Researcher: The target is a Tox-PL-2 domain-containing protein from Cyanobacteriota, possibly just one domain of it.

Its sequence is: MSDDELRQQISEIASKYKLFECNACALNIKNFLIQREISGKKVKIYTGSAKGKYGNIYNDDIGQNIATNGRHEGIAVQINGEELIFDNIHNKGIPKQEWLAKFYCLALDLGGQFEITEIEF

The starting minibinder, 64 residues long, is: NLYEEFTEEEKGMSKREQYEAKKKDARELKEMLAKAKSERSRKLLTLIVTDYTAVVESLEREVQ

Backbone model:
């Protein structure tokens, strides 16, 4: 499978998921990749608190609140020599650093930052 | 990360406790919005102030 075909198939999977469905989206992409023996990473971001107002995550590209429990995740895959992240919001994949920069939470105004976890598979 | 209206801790609270907690959060969010300096901050705060205000009004009707 070419990298362009791989990107398109991952995009097709991701396109089926709505807001607040990032966990199911990531799981299905991961399962697809594992079945084809393709490596990837689950990338998770966390605001540091799921309690109250600090659990909200905003995404610049769609102009909406996309999480209320302080957590979001996507799948990183190497495509044509570049690490792209796919999620229910950026379903065509975007570079990892751009993906990380698209999200905002209130903790950033208090000098905090997203906690980032990567789990290889 | 499916949306949940209340956290597990909040689900263990009485309706009056839930109301008071959300009301406090809504007040603090409005204060933060008034002081917000960035467009990202104002956009997020506007969205969640609207949501939290609706939740507070709903809970207010329940707690008498």
């Amino acid at each position: 499978m070419s990298d362009d075909e791989l990107r398109q198939q991952i995009s097709e999977i991701a396109s089926k998921y709505k807001l607040f469905e990032c966990n199911a989206c990531a799981l299905n992409i991961k399962n697809f990749l594992i079945q084809r023996e393709i490596s990837g990473k689950k990338v998770k971001i966390y605001t540091g608190s799921a309690k109250g107002k600090y659990g909200n995550i905003y995404n610049d590209d769609i102009g909406q609140n996309i999480a209320t429990n302080g957590r979001h995740e996507g799948i990183a895959v190497q495509i044509n020599g570049e690490e792209l992240i796919f999620d229910n919001i950026h379903n065509k994949g975007i570079p990892k650093q751009e993906w990380l920069a698209k999200f905002y939470c209130l903790a950033l105004d208090l000098g905090g930052q997203f906690e980032i976890t990567e789990i290889e598979f | 990360n499916l949306y949940e209206e209340f956290t597990e801790e909040e689900k263990g609270m009485s309706k009056r406790e839930q109301y008071e907690a959300k009301k406090k959060d809504a007040r603090e969010l409005k204060e933060m919005l008034a002081k917000a300096k960035s467009e990202r901050s104002r956009k997020l705060l506007t969205l969640i102030v609207t949501d939290y205000t609706a939740v507070v009004e709903s809970l207010e009707r329940e707690v008498q």

Where does it sit on the target?

Modeller: The site spans the target's helical Lys53, Leu106 and Asp109, strand residues Tyr58 and Asn65, and loop residues including Asn56, Asp60, Thr68 and Tyr104. Every structure and outcome here is a computed prediction, not a laboratory measurement.

Researcher: The first trial changes the binder's serine 41 to arginine, in helix 3. What happens?

Modeller: It is predicted to be harmful. Ser41 hydrogen-bonds to the target's Asp109, whereas the arginine variant cannot be placed reliably, leaving no contacts to explain the loss. Serine stays.

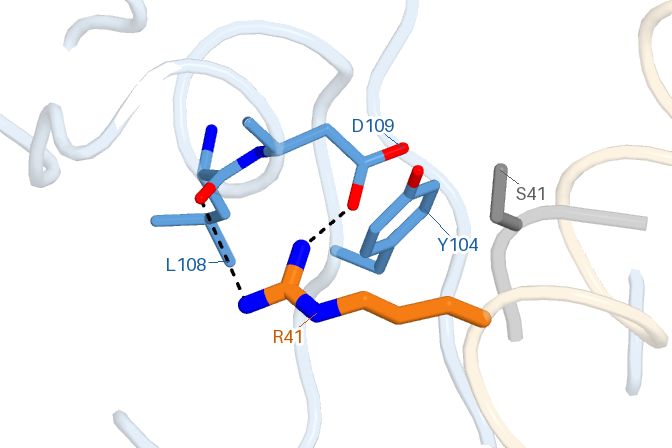
Serine 41 to arginine, with the old side chain gray, the new one orange, and target residues Tyr104, Leu108 and Asp109 blue. Each close-up shows one of several predicted models, with close polar atoms joined by dashes; the text follows the consensus of the predictions, so the two can differ.

Researcher: What about isoleucine 48 to leucine, in the same helix?

Modeller: Predicted binding is stronger, and this becomes the working design. Isoleucine only grazes the target's Leu106, while leucine rests against both Leu106 and Asn56. Moving the branch farther from the backbone probably improves the fit.

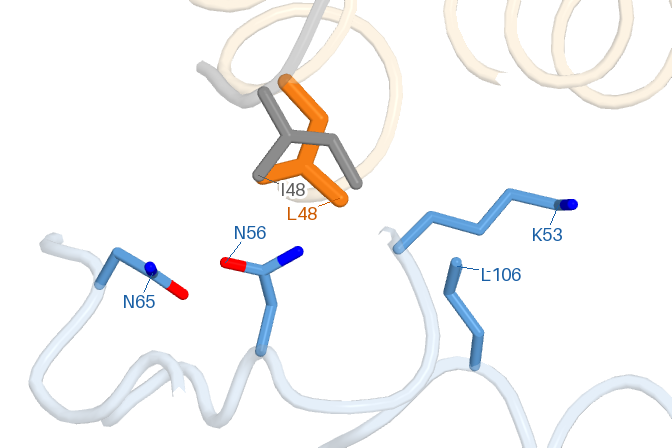
Isoleucine 48 to leucine, with target Lys53, Asn56, Asn65 and Leu106.

Researcher: And glutamate 4 to aspartate, in the binder's opening loop?

Modeller: Predicted binding is essentially unchanged. Neither acid keeps a lasting contact with the target, so length seems unimportant here. Glu4 remains.

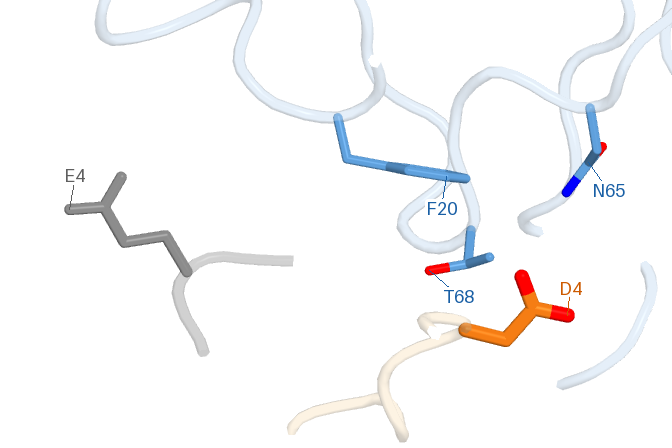
Glutamate 4 to aspartate, the old binder overlaid on the new pose, with target Phe20, Asn65 and Thr68.

Researcher: Next door, how does glutamate 5 to threonine fare?

Modeller: Predicted binding is weaker, so it is dropped. Glutamate has no steady partner, while threonine brushes the target's Thr68, and the binder's Glu4 gains a backbone hydrogen bond to that residue. These gains do not explain the result.

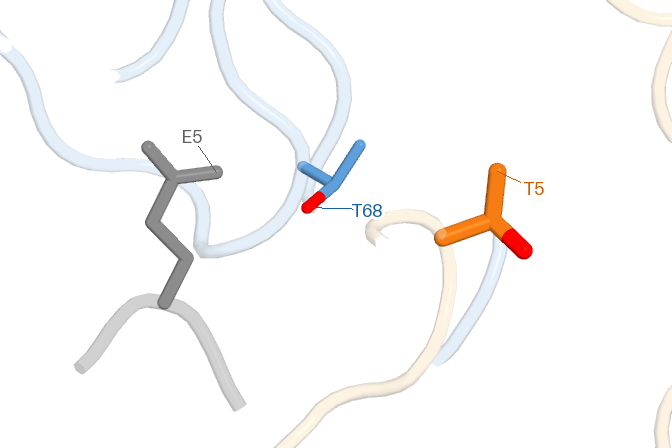
Glutamate 5 to threonine, the old binder overlaid on the new pose, with target Thr68.

Researcher: In helix 2, what does glutamate 28 to tryptophan do?

Modeller: It is predicted to be very harmful. Glu28 forms a salt bridge with the target's Lys53, and with tryptophan no dependable bound arrangement emerges. Lost charge, added bulk or both could be responsible. Glutamate is kept.

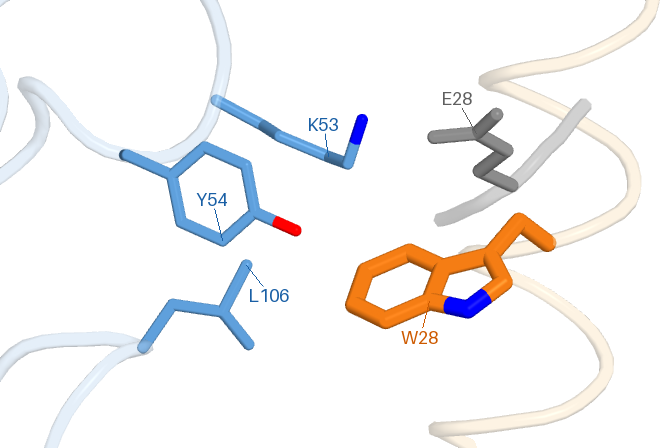
Glutamate 28 to tryptophan, with target Lys53, Tyr54 and Leu106.

Researcher: Back in helix 3, leucine 48 to aspartate?

Modeller: Predicted binding is much weaker. Leucine lies against the target's Asn56 and Leu106, but the aspartate variant has no convincing placement. Burying a charge where a hydrophobic side chain sat is probably costly, and Leu48 stays.

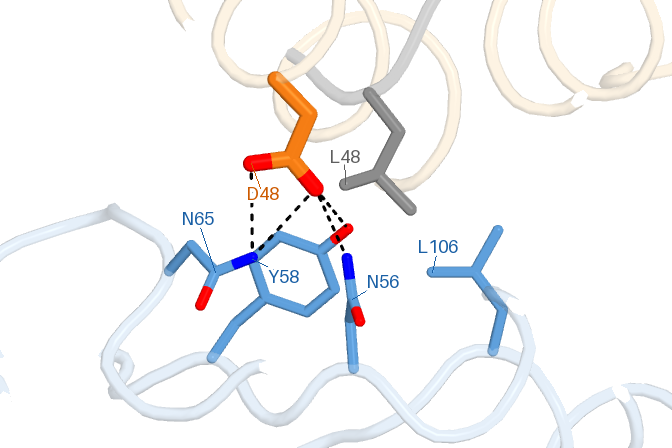
Leucine 48 to aspartate, with target Asn56, Tyr58, Asn65 and Leu106.

Researcher: How does serine 41 to methionine compare?

Modeller: This mutation is predicted to be harmless, with no gain. Serine touches the target's Tyr104 and hydrogen-bonds to Asp109; methionine trades that bond for packing across Tyr104, Leu106 and Asp109. The binder's Leu47 also reaches target Tyr58, while its Leu48 leaves target Leu106. These changes may cancel, and serine is retained.

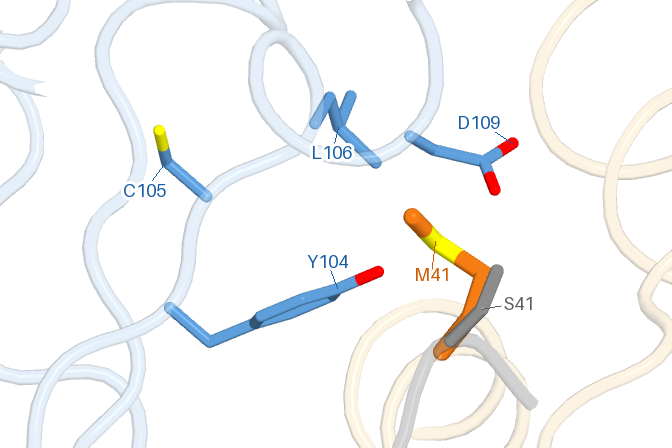
Serine 41 to methionine, with target Tyr104, Cys105, Leu106 and Asp109.

Researcher: One helical turn along, leucine 45 to tyrosine?

Modeller: It is predicted to be helpful and joins the working design. Tyrosine keeps leucine's contact with the target's Leu106 and adds packing and a hydrogen bond with Asp109. A ring tipped with a hydroxyl seems suited to this boundary between nonpolar and charged surface. Elsewhere, binder Leu29 and Leu47 meet target Leu106 and Tyr58 respectively, while binder Ser41 and Leu48 part from target Tyr104 and Leu106.

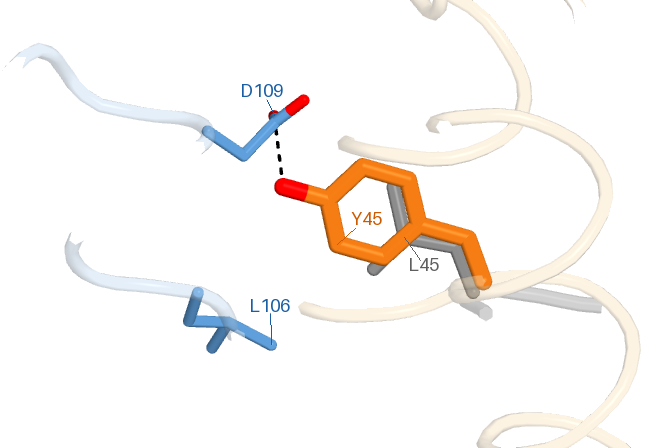
Leucine 45 to tyrosine, with target Leu106 and Asp109.

Researcher: What comes of glutamate 5 to phenylalanine, in the loop?

Modeller: Predicted binding weakens, so Glu5 stays. The ring settles on the target's Thr68, which glutamate only skims, and the binder's Met32 and Tyr52 gain contacts with target Lys53 and Asn56 respectively. The added packing leaves the decline unexplained.

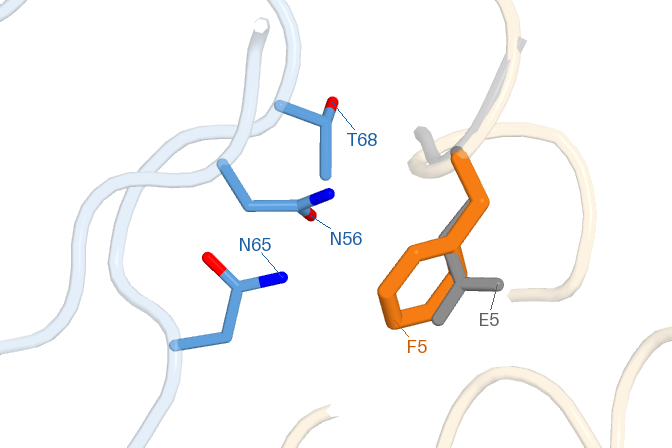
Glutamate 5 to phenylalanine, with target Asn56, Asn65 and Thr68.

Researcher: And leucine 47 to alanine, in helix 3?

Modeller: Stronger binding is predicted, and the working design takes it up. Leucine contacts the target's Tyr58, Gln64 and Asn65, and alanine keeps only Tyr58. However, binder Lys43 now reaches Tyr58 too, and binder Leu48 meets target Asn65. The smaller side chain may let its neighbours settle against the target.

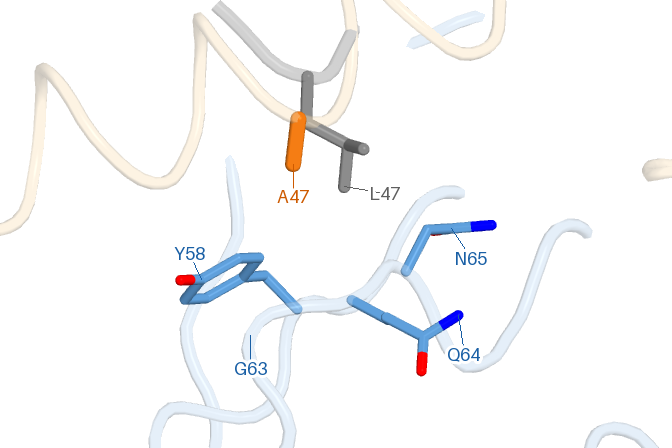
Leucine 47 to alanine, with target Tyr58, Gly63, Gln64 and Asn65.

Researcher: What does the trial of serine 41 to alanine show?

Modeller: Predicted binding holds level. The hydrogen bond to the target's Asp109 goes, leaving faint contact with it and Tyr104, and binder Met32 shifts from target Lys53 to Leu110. As with methionine, that bond looks dispensable, though Ser41 is kept.

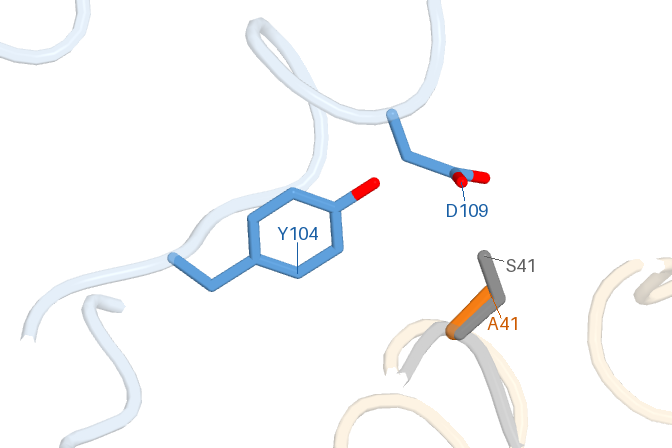
Serine 41 to alanine, with target Tyr104 and Asp109.

Researcher: How does glutamate 4 to aspartate fare in this working design?

Modeller: Again it is predicted to be harmless, and is not adopted. Aspartate makes a backbone hydrogen bond to the target's Thr68 where glutamate has no regular contact, with no evident benefit.

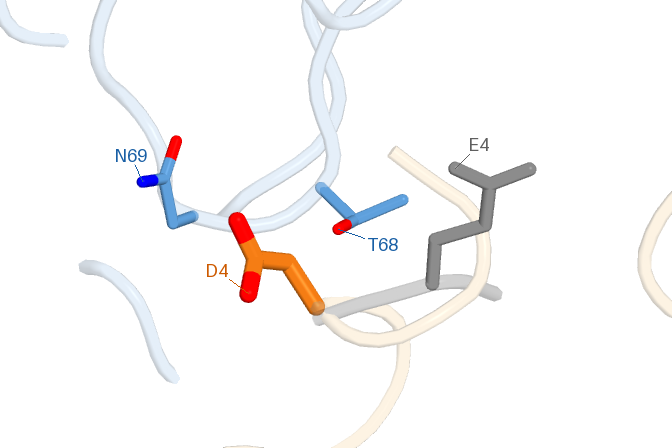
Glutamate 4 to aspartate, the old binder overlaid on the new pose, with target Thr68 and Asn69.

Researcher: Farther along helix 3, aspartate 51 to valine?

Modeller: That is predicted to be harmful, so Asp51 remains. Aspartate lightly touches the target's Asn65, valine holds no contact, and binder Met32 loses target Lys53. A polar residue may suit this edge, but such a faint contact is thin evidence.

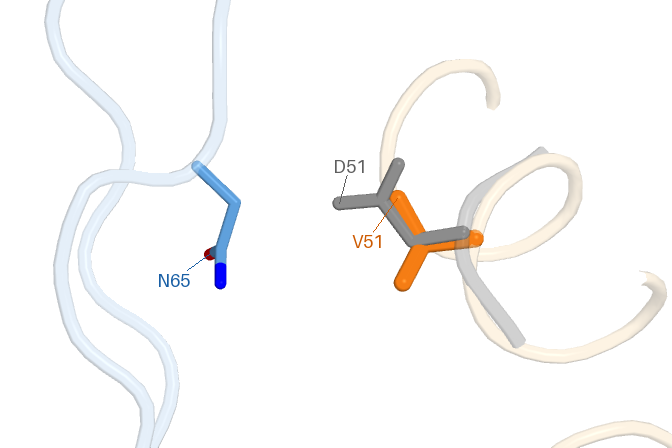
Aspartate 51 to valine, with target Asn65.

Researcher: What about alanine 47 to valine?

Modeller: Predicted binding is about the same. Both residues meet the target's Tyr58, and valine adds Gln64, while binder Tyr52 loses its packing against target Asn56. There seems to be room for valine, although the longer leucine does less well. Ala47 stays.

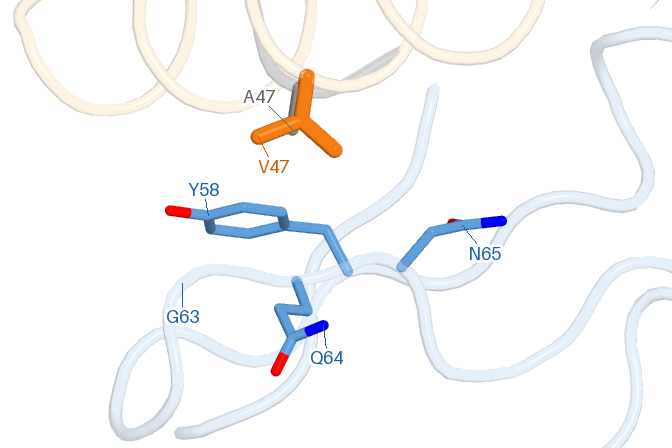
Alanine 47 to valine, with target Tyr58, Gly63, Gln64 and Asn65.

Researcher: And alanine 54 to lysine, also in helix 3?

Modeller: The mutation is predicted to be harmless, but is not carried forward. Neither residue engages the target, so the new charge probably faces solvent.

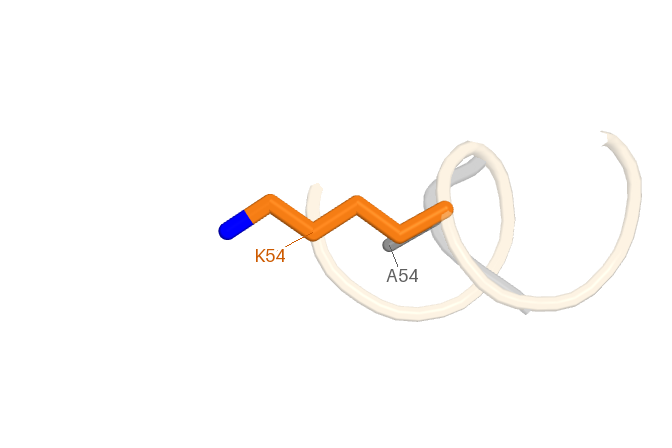
Alanine 54 to lysine, with no target residue near enough to draw.

Researcher: What follows from leucine 48 to alanine?

Modeller: Far weaker binding is predicted, and leucine is retained. Its packing against the target's Asn56 and Asn65 dwindles to a graze, and the binder's Leu29 and Leu44 both lose target Leu106. Leucine's bulk appears to support the surrounding interface as well.

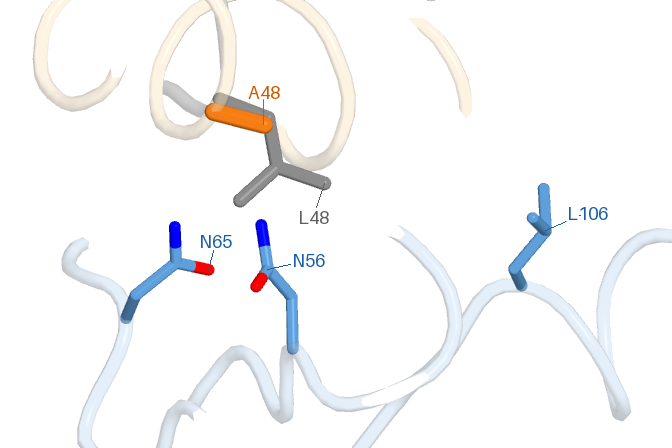
Leucine 48 to alanine, with target Asn56, Asn65 and Leu106.

Researcher: In helix 2, aspartate 25 to tyrosine?

Modeller: It is predicted to be severely harmful. Asp25 holds the target's Lys53 through packing, a salt bridge and a hydrogen bond to its backbone; tyrosine merely leans on Gly52 and Lys53. Binder Tyr52 gains a hydrogen bond to the target's Gly52 backbone, but binder Glu28 and Met32 lose packing with Lys53, and binder Leu29 loses target Leu106. The short acid probably anchors this region, and it stays.

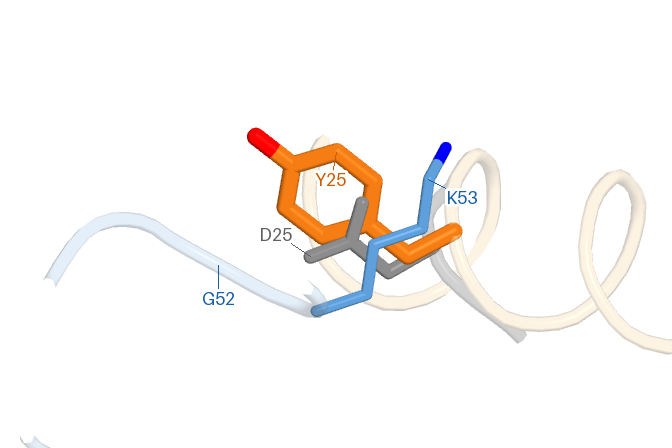
Aspartate 25 to tyrosine, with target Gly52 and Lys53.

Researcher: How about glutamate 5 to arginine, in the loop?

Modeller: Predicted binding hardly moves, and Glu5 remains. A backbone hydrogen bond to the target's Thr68 gives way to packing against it. Since threonine and phenylalanine both do worse, this position may prefer a long, flexible side chain of either charge.

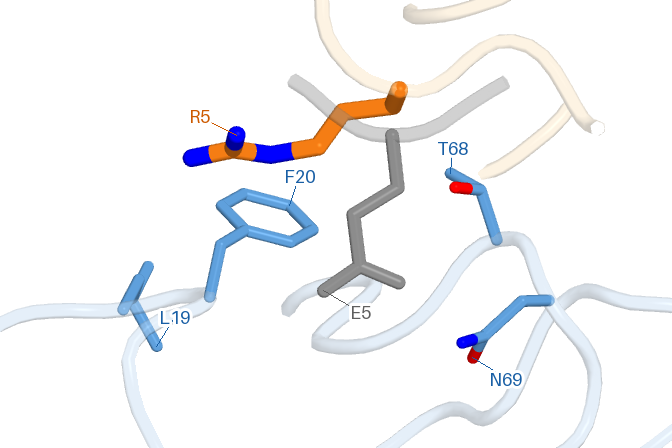
Glutamate 5 to arginine, with target Leu19, Phe20, Thr68 and Asn69.

Researcher: Which design is best overall?

Modeller: The one combining isoleucine 48 to leucine, leucine 45 to tyrosine and leucine 47 to alanine. Its predicted binding is far stronger than the starting design's, and its interface is modelled with confidence.

Its sequence is: NLYEEFTEEEKGMSKREQYEAKKKDARELKEMLAKAKSERSRKLYTALVTDYTAVVESLEREVQ

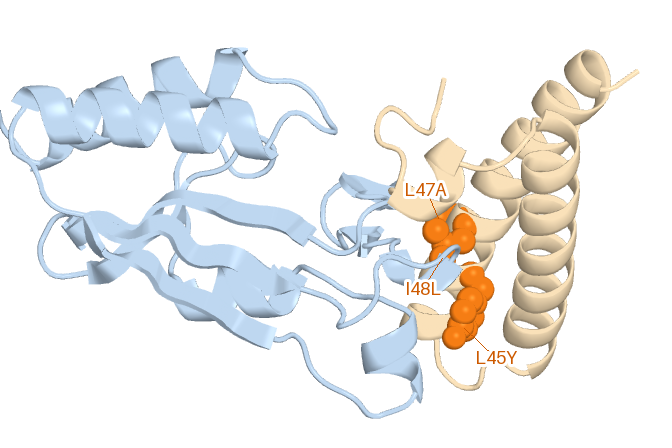
The final complex, with the target pale blue, the binder pale orange and side chains that differ from the start as orange spheres.

Researcher: So what does this target want from a binder?

Modeller: The predictions favor acids at binder positions 25 and 28, paired with the target's Lys53. On helix 3 they favor leucine at 48 against target Asn56 and Asn65, tyrosine at 45 spanning target Leu106 and Asp109, and alanine or valine at 47 beside target Tyr58.

The binder's Leu29, Met32 and Leu44 add hydrophobic packing around target Leu106, its Arg40 pairs with target Asp60, and its Tyr52 hydrogen-bonds to target Asn56 and the Lys53 backbone, although no trial tests these positions.

On the binder, the predictions argue against aromatic replacements for the two acids, alanine or aspartate at 48, arginine at 41, valine at 51, and threonine or phenylalanine at 5. Overall, they favor matching charge and size to each patch over simply adding contacts.